# Nanobody variants against a RelE/ParE family toxin

Target, a type II toxin-antitoxin system RelE/ParE family toxin from Bacillota: MGYKVESTRLAGQDLDEILNYMVKELGSPSAAVDFVDEVDSCYARLAEMPEMYEPCRDIRLKALGYRRAVIKNYVMIYKVVQSISTVFILRFFYGGRDYEKLL

Starting nanobody (VHH): QVQLQESGGGLVQPGGSLRLSCAASGFTESSFGMSWVRQAPGEGREWVSTIKESDGSYYYADSVKGRFTIARDNVKNTLYLLMDSLKSDDTAVYYCARIQTYGVAYIYWGQGTQVTVSS

In silico complex, binder last:
Amino acid sequence: MGYKVESTRLAGQDLDEILNYMVKELGSPSAAVDFVDEVDSCYARLAEMPEMYEPCRDIRLKALGYRRAVIKNYVMIYKVVQSISTVFILRFFYGGRDYEKLL
Amino acid sequence: QVQLQESGGGLVQPGGSLRLSCAASGFTESSFGMSWVRQAPGEGREWVSTIKESDGSYYYADSVKGRFTIARDNVKNTLYLLMDSLKSDDTAVYYCARIQTYGVAYIYWGQGTQVTVSS
Repeated sequence: MGYKVESTRLAGQDLDEILNYMVKELGSPSAAVDFVDEVDSCYARLAEMPEMYEPCRDIRLKALGYRRAVIKNYVMIYKVVQSISTVFILRFFYGGRDYEKLL
Repeated sequence: QVQLQESGGGLVQPGGSLRLSCAASGFTESSFGMSWVRQAPGEGREWVSTIKESDGSYYYADSVKGRFTIARDNVKNTLYLLMDSLKSDDTAVYYCARIQTYGVAYIYWGQGTQVTVSS
């Protein structure tokens, strides 16, 4: 019995943009397949160990309970809600972006 | 329950043709697209082809361009790979993959169908 992993609408939109970038701009649908396969592996780990990745370093985001996982060149922001045994996937950002001000 | 089921593999001679099918059932989320990925014995996965759902654009690995055609029948919810001019290097298990950007999983795999090209 692990945690449920749910994505938000914004996380889905971020992922769609990332995959379109990989396919169209990088010309690499192979990279898109590999990336989503790694994202699903990350979800499986979070279902078993929801707090395995570190809290966000930003004090405000840390106080909100936000955590971050690195997947390839991207950062996945998520939150654990223990009362309903659920991990919410909030956003995906390019890892070189100053994403903390967008949250 | 979601399922991807490949079929149409088999033994063919070099220069021969096959049509692979991947029947999709149980999916309620829209997809980003669908792909064929193959794996020869003792080797890693090799991406073969992708078709995007949003605009129907298609992409091929250089190794199969001009010989393989990806197609989708939206009425039957079935993905096809039409393979012509087959070579021994095309011998592999061929997997269908469905890519989503929303839902409980972002990629689904079929169980694979064997293609063997042998003289």

The site was a largely helical face of the target, with hydrophobic Leu15, Leu19, Val23, Pro29, Val33 and Val36 among acidic Asp16, Asp34, Asp37 and Asp40. All structures and binding outcomes here were computed, not measured. Swaps refer to the nanobody, numbered sequentially rather than by an antibody scheme.

## 1. p.Tyr59Arg and p.Tyr106Phe

CDR2 Tyr59 lay against target Val23 and Pro29. CDR3 Tyr106 nestled among target Leu15, Val36, Val39 and Phe92, hydrogen-bonding to Ser7 and Tyr43. Where both swaps were made, predicted affinity fell sharply. No reliable pose emerged to show which was responsible.

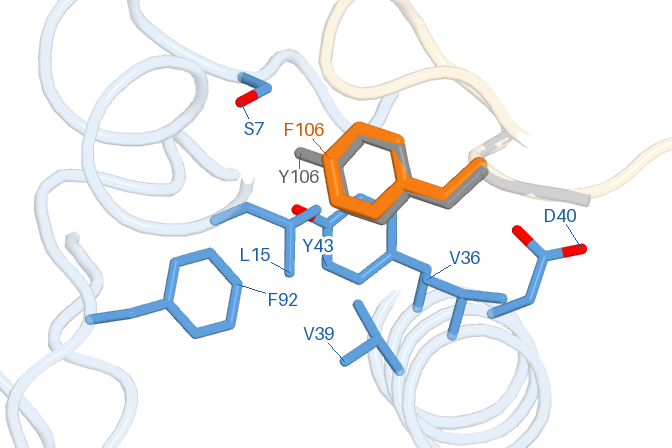
p.Tyr106Phe near target Ser7, Leu15 and Tyr43, with the old side chain gray, the new orange and target residues blue. Dashes in these pictures mark polar contacts in a single prediction; some don't hold up in repeat predictions, and the text doesn't count them.

## 2. p.Tyr59Asn and p.Tyr106Arg

The same tyrosines, beside target Pro29 and Tyr43 respectively, took polar replacements. The modelled complex bound far less tightly than the current lead, still the starting design. Asn59 lost target Val23, while Arg106 traded its hydrophobic contacts for a salt bridge to target Asp40, probably a poor exchange.

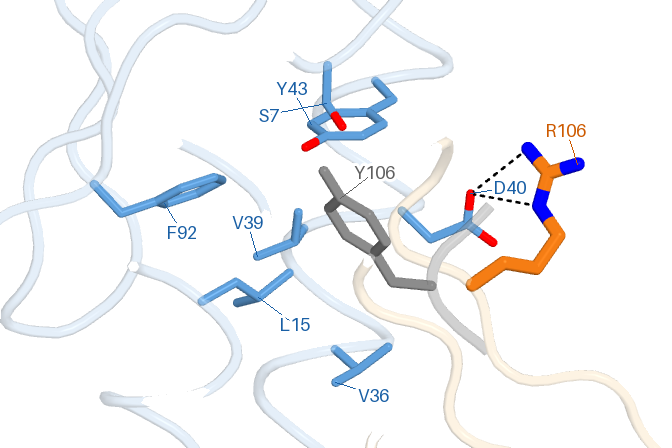
p.Tyr106Arg near target Val36, Asp40 and Tyr43.

## 3. p.Lys52Gly and p.Tyr59Val

CDR2 Lys52 hydrogen-bonded to target Asn20 near like-charged Lys24, and Tyr59 covered target Val23 and Pro29. Taken together, the swaps were predicted to strongly disfavor binding. The pose was uncertain, but shortening both side chains may have left CDR2 too little contact surface.

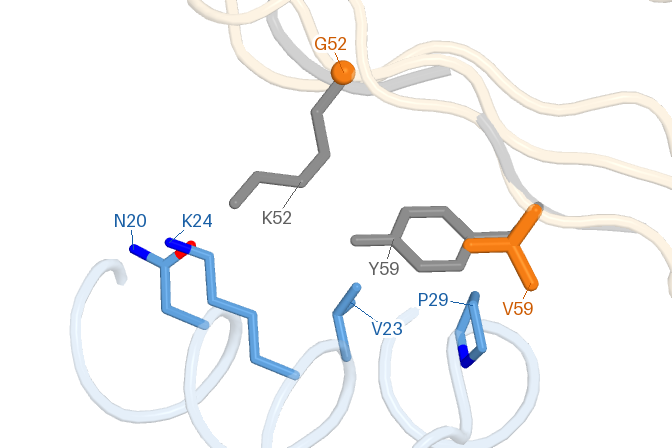
p.Lys52Gly and p.Tyr59Val overlaid on the earlier pose, with target Asn20, Val23, Lys24 and Pro29.

## 4. p.Lys52Leu and p.Tyr106Glu

Lys52 sat by target Asn20 and Lys24, and Tyr106 reached target Ser7 and Tyr43. With these swaps, predicted affinity climbed, and the design became the current lead. Leu52 met target Val23, plausibly replacing charge repulsion with hydrophobic contact. Glu106 retained target Leu15 and Val36 and a hydrogen bond to Tyr43.

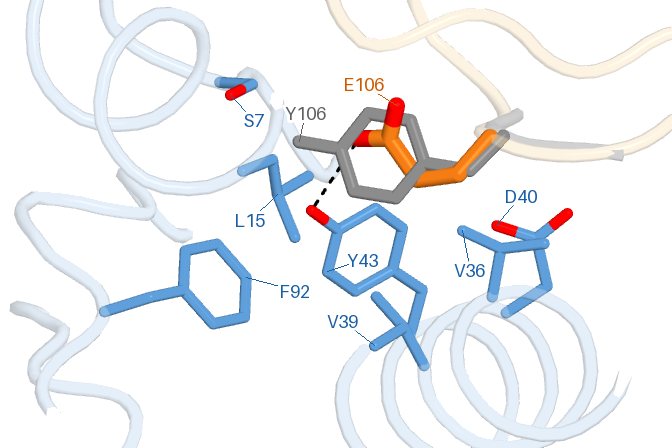
p.Tyr106Glu among target Leu15, Val36, Asp40 and Tyr43.

## 5. p.Ser35Glu and p.Thr101Ile

CDR1 Ser35 grazed target Val33, and CDR3 Thr101 rested on target Leu15 and Asp16. The variant was predicted to bind much less tightly than the current lead. It had no dependable pose, so burial of Glu35's charge remained only a possible cause.

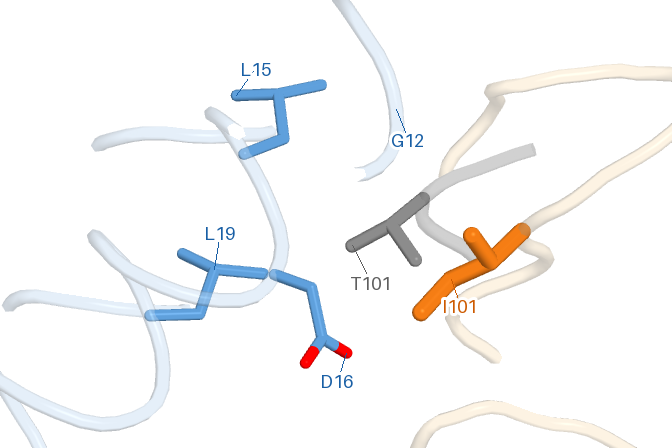
p.Thr101Ile overlaid on the earlier pose, with target Leu15 and Asp16.

## 6. p.Tyr102Gly and p.Val104Pro

In CDR3, Tyr102 contacted target Arg9, Gly12 and Gln13, while Val104 skimmed target Tyr43. Together, the swaps appeared to favor modelled binding, and both were carried forward. Neither new residue made much contact, but Thr101 gained a hydrogen bond to target Asp16. Glycine and proline may have suited the loop's turn.

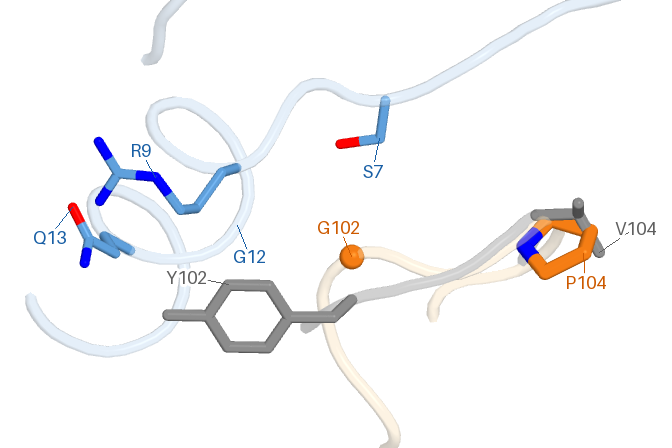
p.Tyr102Gly and p.Val104Pro with target Ser7, Arg9, Gly12 and Gln13.

## 7. p.Gly102Tyr and p.Ile107Ala

Gly102 brushed target Ser7 and Gly12. CDR3 Ile107 touched target Val36, its backbone hydrogen-bonding to Asp40. Where both were swapped, predicted affinity dropped steeply. Tyr102 regained target Gly12 and Gln13, while Ala107 kept only the backbone bond. Lost packing or a less favorable turn could explain the drop.

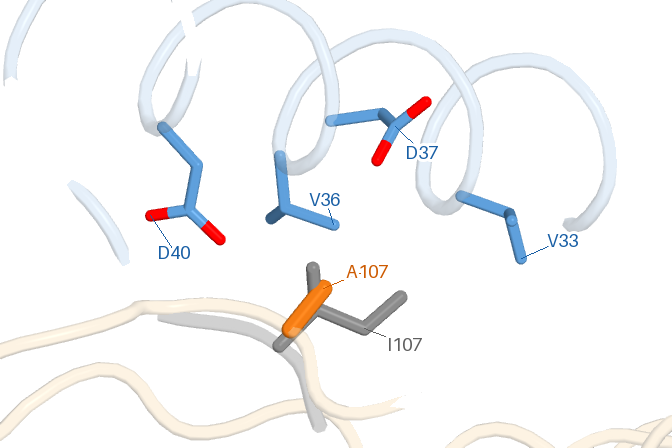
p.Ile107Ala beside target Val36 and Asp40.

## 8. p.Thr101Asp and p.Ile107Arg

Thr101 hydrogen-bonded to target Asp16, and Ile107 leaned on target Val36. The computed complex was far weaker than the current lead's, with no trustworthy pose. Asp101 may have repelled target Asp16, and Arg107 may have fitted poorly against a hydrophobic surface.

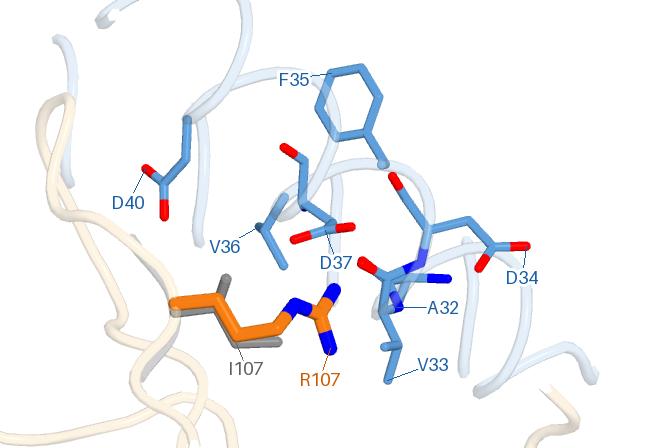
p.Ile107Arg overlaid on the earlier pose, with target Val33, Val36, Asp37 and Asp40.

## 9. p.Phe32Asp and p.Thr50Met

CDR1 Phe32 covered target Leu19, Asn20 and Val23, and CDR2 Thr50 touched target Pro29. As a pair, the swaps appeared binding-neutral in the prediction and were not kept. Asp32 approached like-charged target Asp16, while Met50 retained target Pro29. New contacts perhaps compensated: Leu52 reached target Leu19 and Lys24, and framework Arg45 paired with target Asp34.

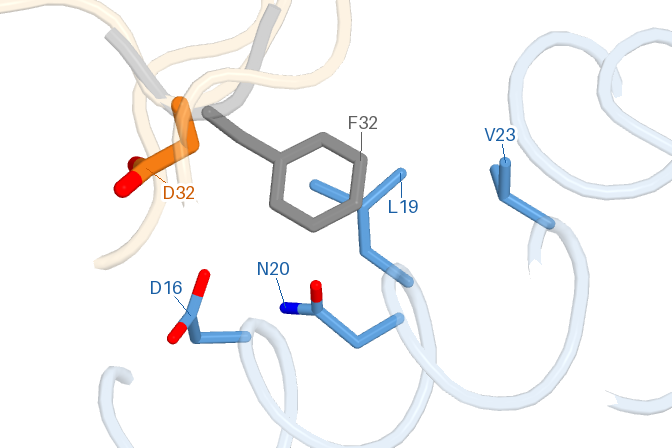
p.Phe32Asp near target Asp16, Leu19, Asn20 and Val23.

## 10. p.Thr101Arg and p.Ala105Asn

Thr101 contacted target Leu15 and Asp16, while CDR3 Ala105 scarcely reached target Asp40. With both swaps, predicted affinity was preserved, and the current lead stayed. Arg101 formed a salt bridge with target Asp16, and Asn105 hydrogen-bonded to target Asp40. The cost of shedding water may have offset these bonds.

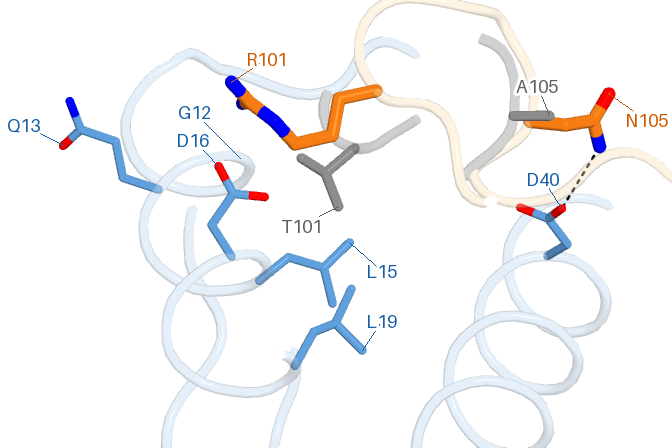
p.Thr101Arg and p.Ala105Asn with target Leu15, Asp16 and Asp40.

## 11. p.Asp55Trp and p.Gly102Ser

CDR2 Asp55 formed a salt bridge with target Lys24, and Gly102 lightly touched target Ser7 and Gly12. The variant was predicted to bind far less tightly than the current lead. The nanobody shifted, and neither new residue held a stable contact. The salt bridge may have helped fix its orientation.

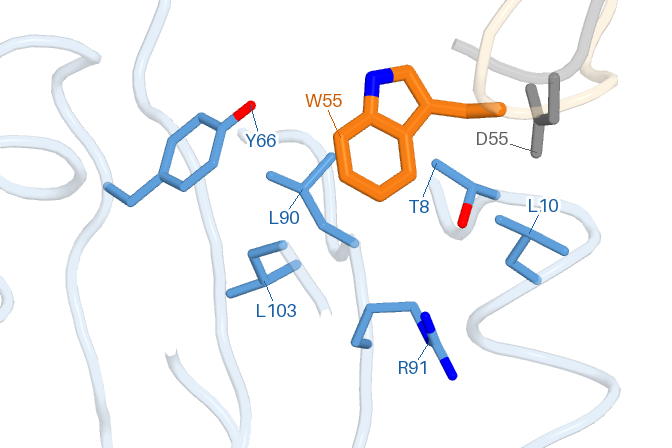
p.Asp55Trp, with the earlier binder overlaid on the new pose, near target Leu10, Tyr66 and Arg91.

## 12. p.Tyr59Met and p.Gly102Leu

Tyr59 spanned target Val23 and Pro29, while Gly102 grazed target Gly12. Jointly, the swaps appeared to disfavor predicted binding. Met59 kept target Pro29 but exchanged Val23 for Gly27, and Leu102 found no lasting partner. Methionine possibly covered this patch less well than a ring.

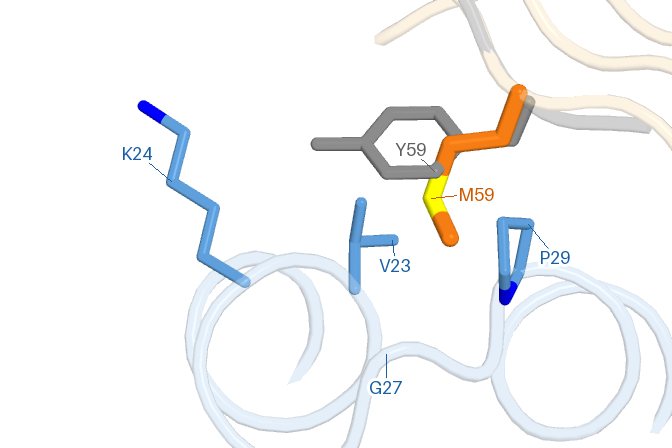
p.Tyr59Met beside target Val23, Gly27 and Pro29.

## 13. p.Phe32Ser and p.Thr50Val

Phe32 lay across target Leu19, Asn20 and Val23, with Thr50 against target Pro29. Where these swaps were made, expected affinity plunged. Ser32 hydrogen-bonded to target Asp16 and Val50 retained target Pro29, but the pose moved, separating Arg45 from target Asp37 and Ile99 from target Val36. Since design 9 tolerated losing the ring, this rearrangement seemed the likelier cause.

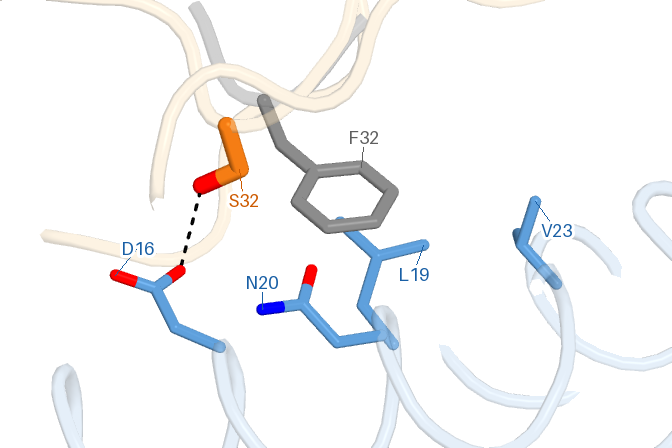
p.Phe32Ser near target Asp16, Leu19 and Asn20.

## 14. p.Tyr59Met and p.Glu106Phe

Tyr59 touched target Val23 and Pro29, and Glu106 touched target Leu15, Val36 and Tyr43. The modelled complex bound less tightly than the current lead. Phe106 added packing against target Val39 and Asp40 but lost the Tyr43 hydrogen bond. Met59 again lost target Val23, as in design 12, making it the likelier liability.

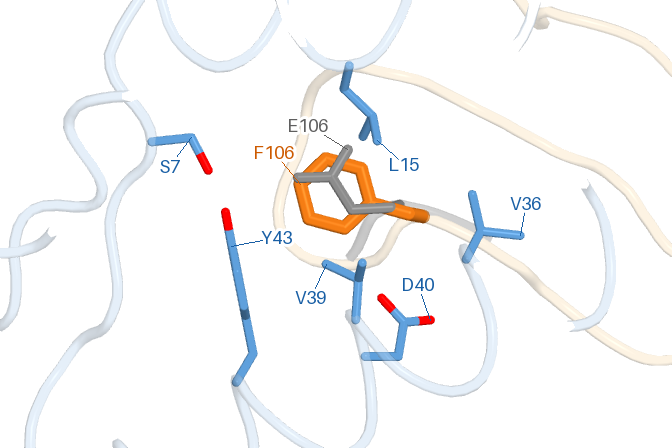
p.Glu106Phe among target Leu15, Val36, Val39 and Tyr43.

## 15. p.Phe32His and p.Ile107Leu

Phe32 contacted target Leu19, Asn20 and Val23, and Ile107 met target Val36. Taken together, the swaps were predicted to disfavor binding. His32 hydrogen-bonded to target Asn20 but left Val23. Leu107 reached target Asp37, possibly disturbing framework Trp109, which lost its hydrogen bond to that aspartate.

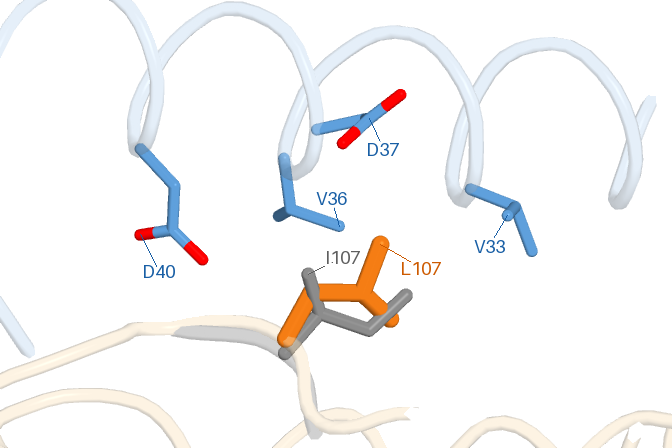
p.Ile107Leu beside target Val36, Asp37 and Asp40.

## 16. p.Ala105Arg and p.Glu106Leu

Ala105 hardly touched target Asp40, while Glu106 lay on target Leu15 and Val36 and hydrogen-bonded to Tyr43. With both swaps, predicted affinity rose, giving a new lead. Arg105 formed a salt bridge with target Asp40. Leu106 gave up the side-chain hydrogen bond but added packing against target Val39 and Asp40. Better charge matching and hydrophobic fit probably outweighed the lost bonds, including those from binder Thr101 and Ile107.

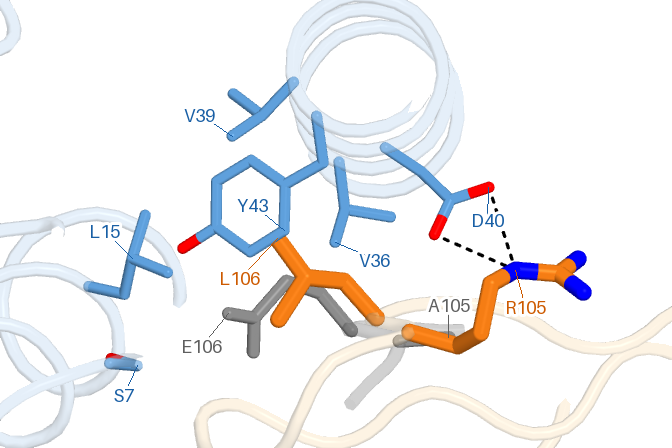
p.Ala105Arg and p.Glu106Leu with target Leu15, Val39, Asp40 and Tyr43.

## The final design and what the predictions favor

Design 16 ranked best overall: QVQLQESGGGLVQPGGSLRLSCAASGFTESSFGMSWVRQAPGEGREWVSTILESDGSYYYADSVKGRFTIARDNVKNTLYLLMDSLKSDDTAVYYCARIQTGGPRLIYWGQGTQVTVSS

It carried p.Lys52Leu, p.Tyr102Gly, p.Val104Pro, p.Ala105Arg and p.Tyr106Leu. Its predicted binding was far better than the starting design's, with a confidently modelled interface.

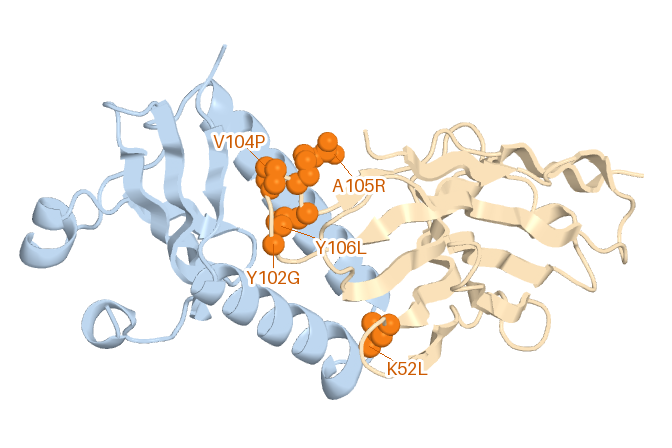
The final complex, with the target pale blue, the binder pale orange and side chains that differ from the start as orange spheres.

Because every swap came paired, individual preferences remain inferences. The predictions favor a binder that covers the target's hydrophobic face: Leu52 and Tyr59 on target Val23, Trp47 and Tyr59 on target Pro29, and Ile99, Ile107 and Trp109 around target Val33 and Val36. Leucine at binder position 106 suits the patch formed by target Leu15, Val39 and Tyr43, where an aromatic ring appears unnecessary.

Around this core, they favor complementary charges: Arg45 with target Asp34 and Asp37, Asp55 with target Lys24, and Arg105 with target Asp40. Binder Gly102 and Pro104 probably contribute loop shape, while positions 32 and 101 tolerate change only in some pairings.

The predictions argue against replacing binder Tyr59, Asp55, Gly102 or Ile107, since every design that did so lost ground, and against sacrificing hydrophobic packing merely to gain a polar bond.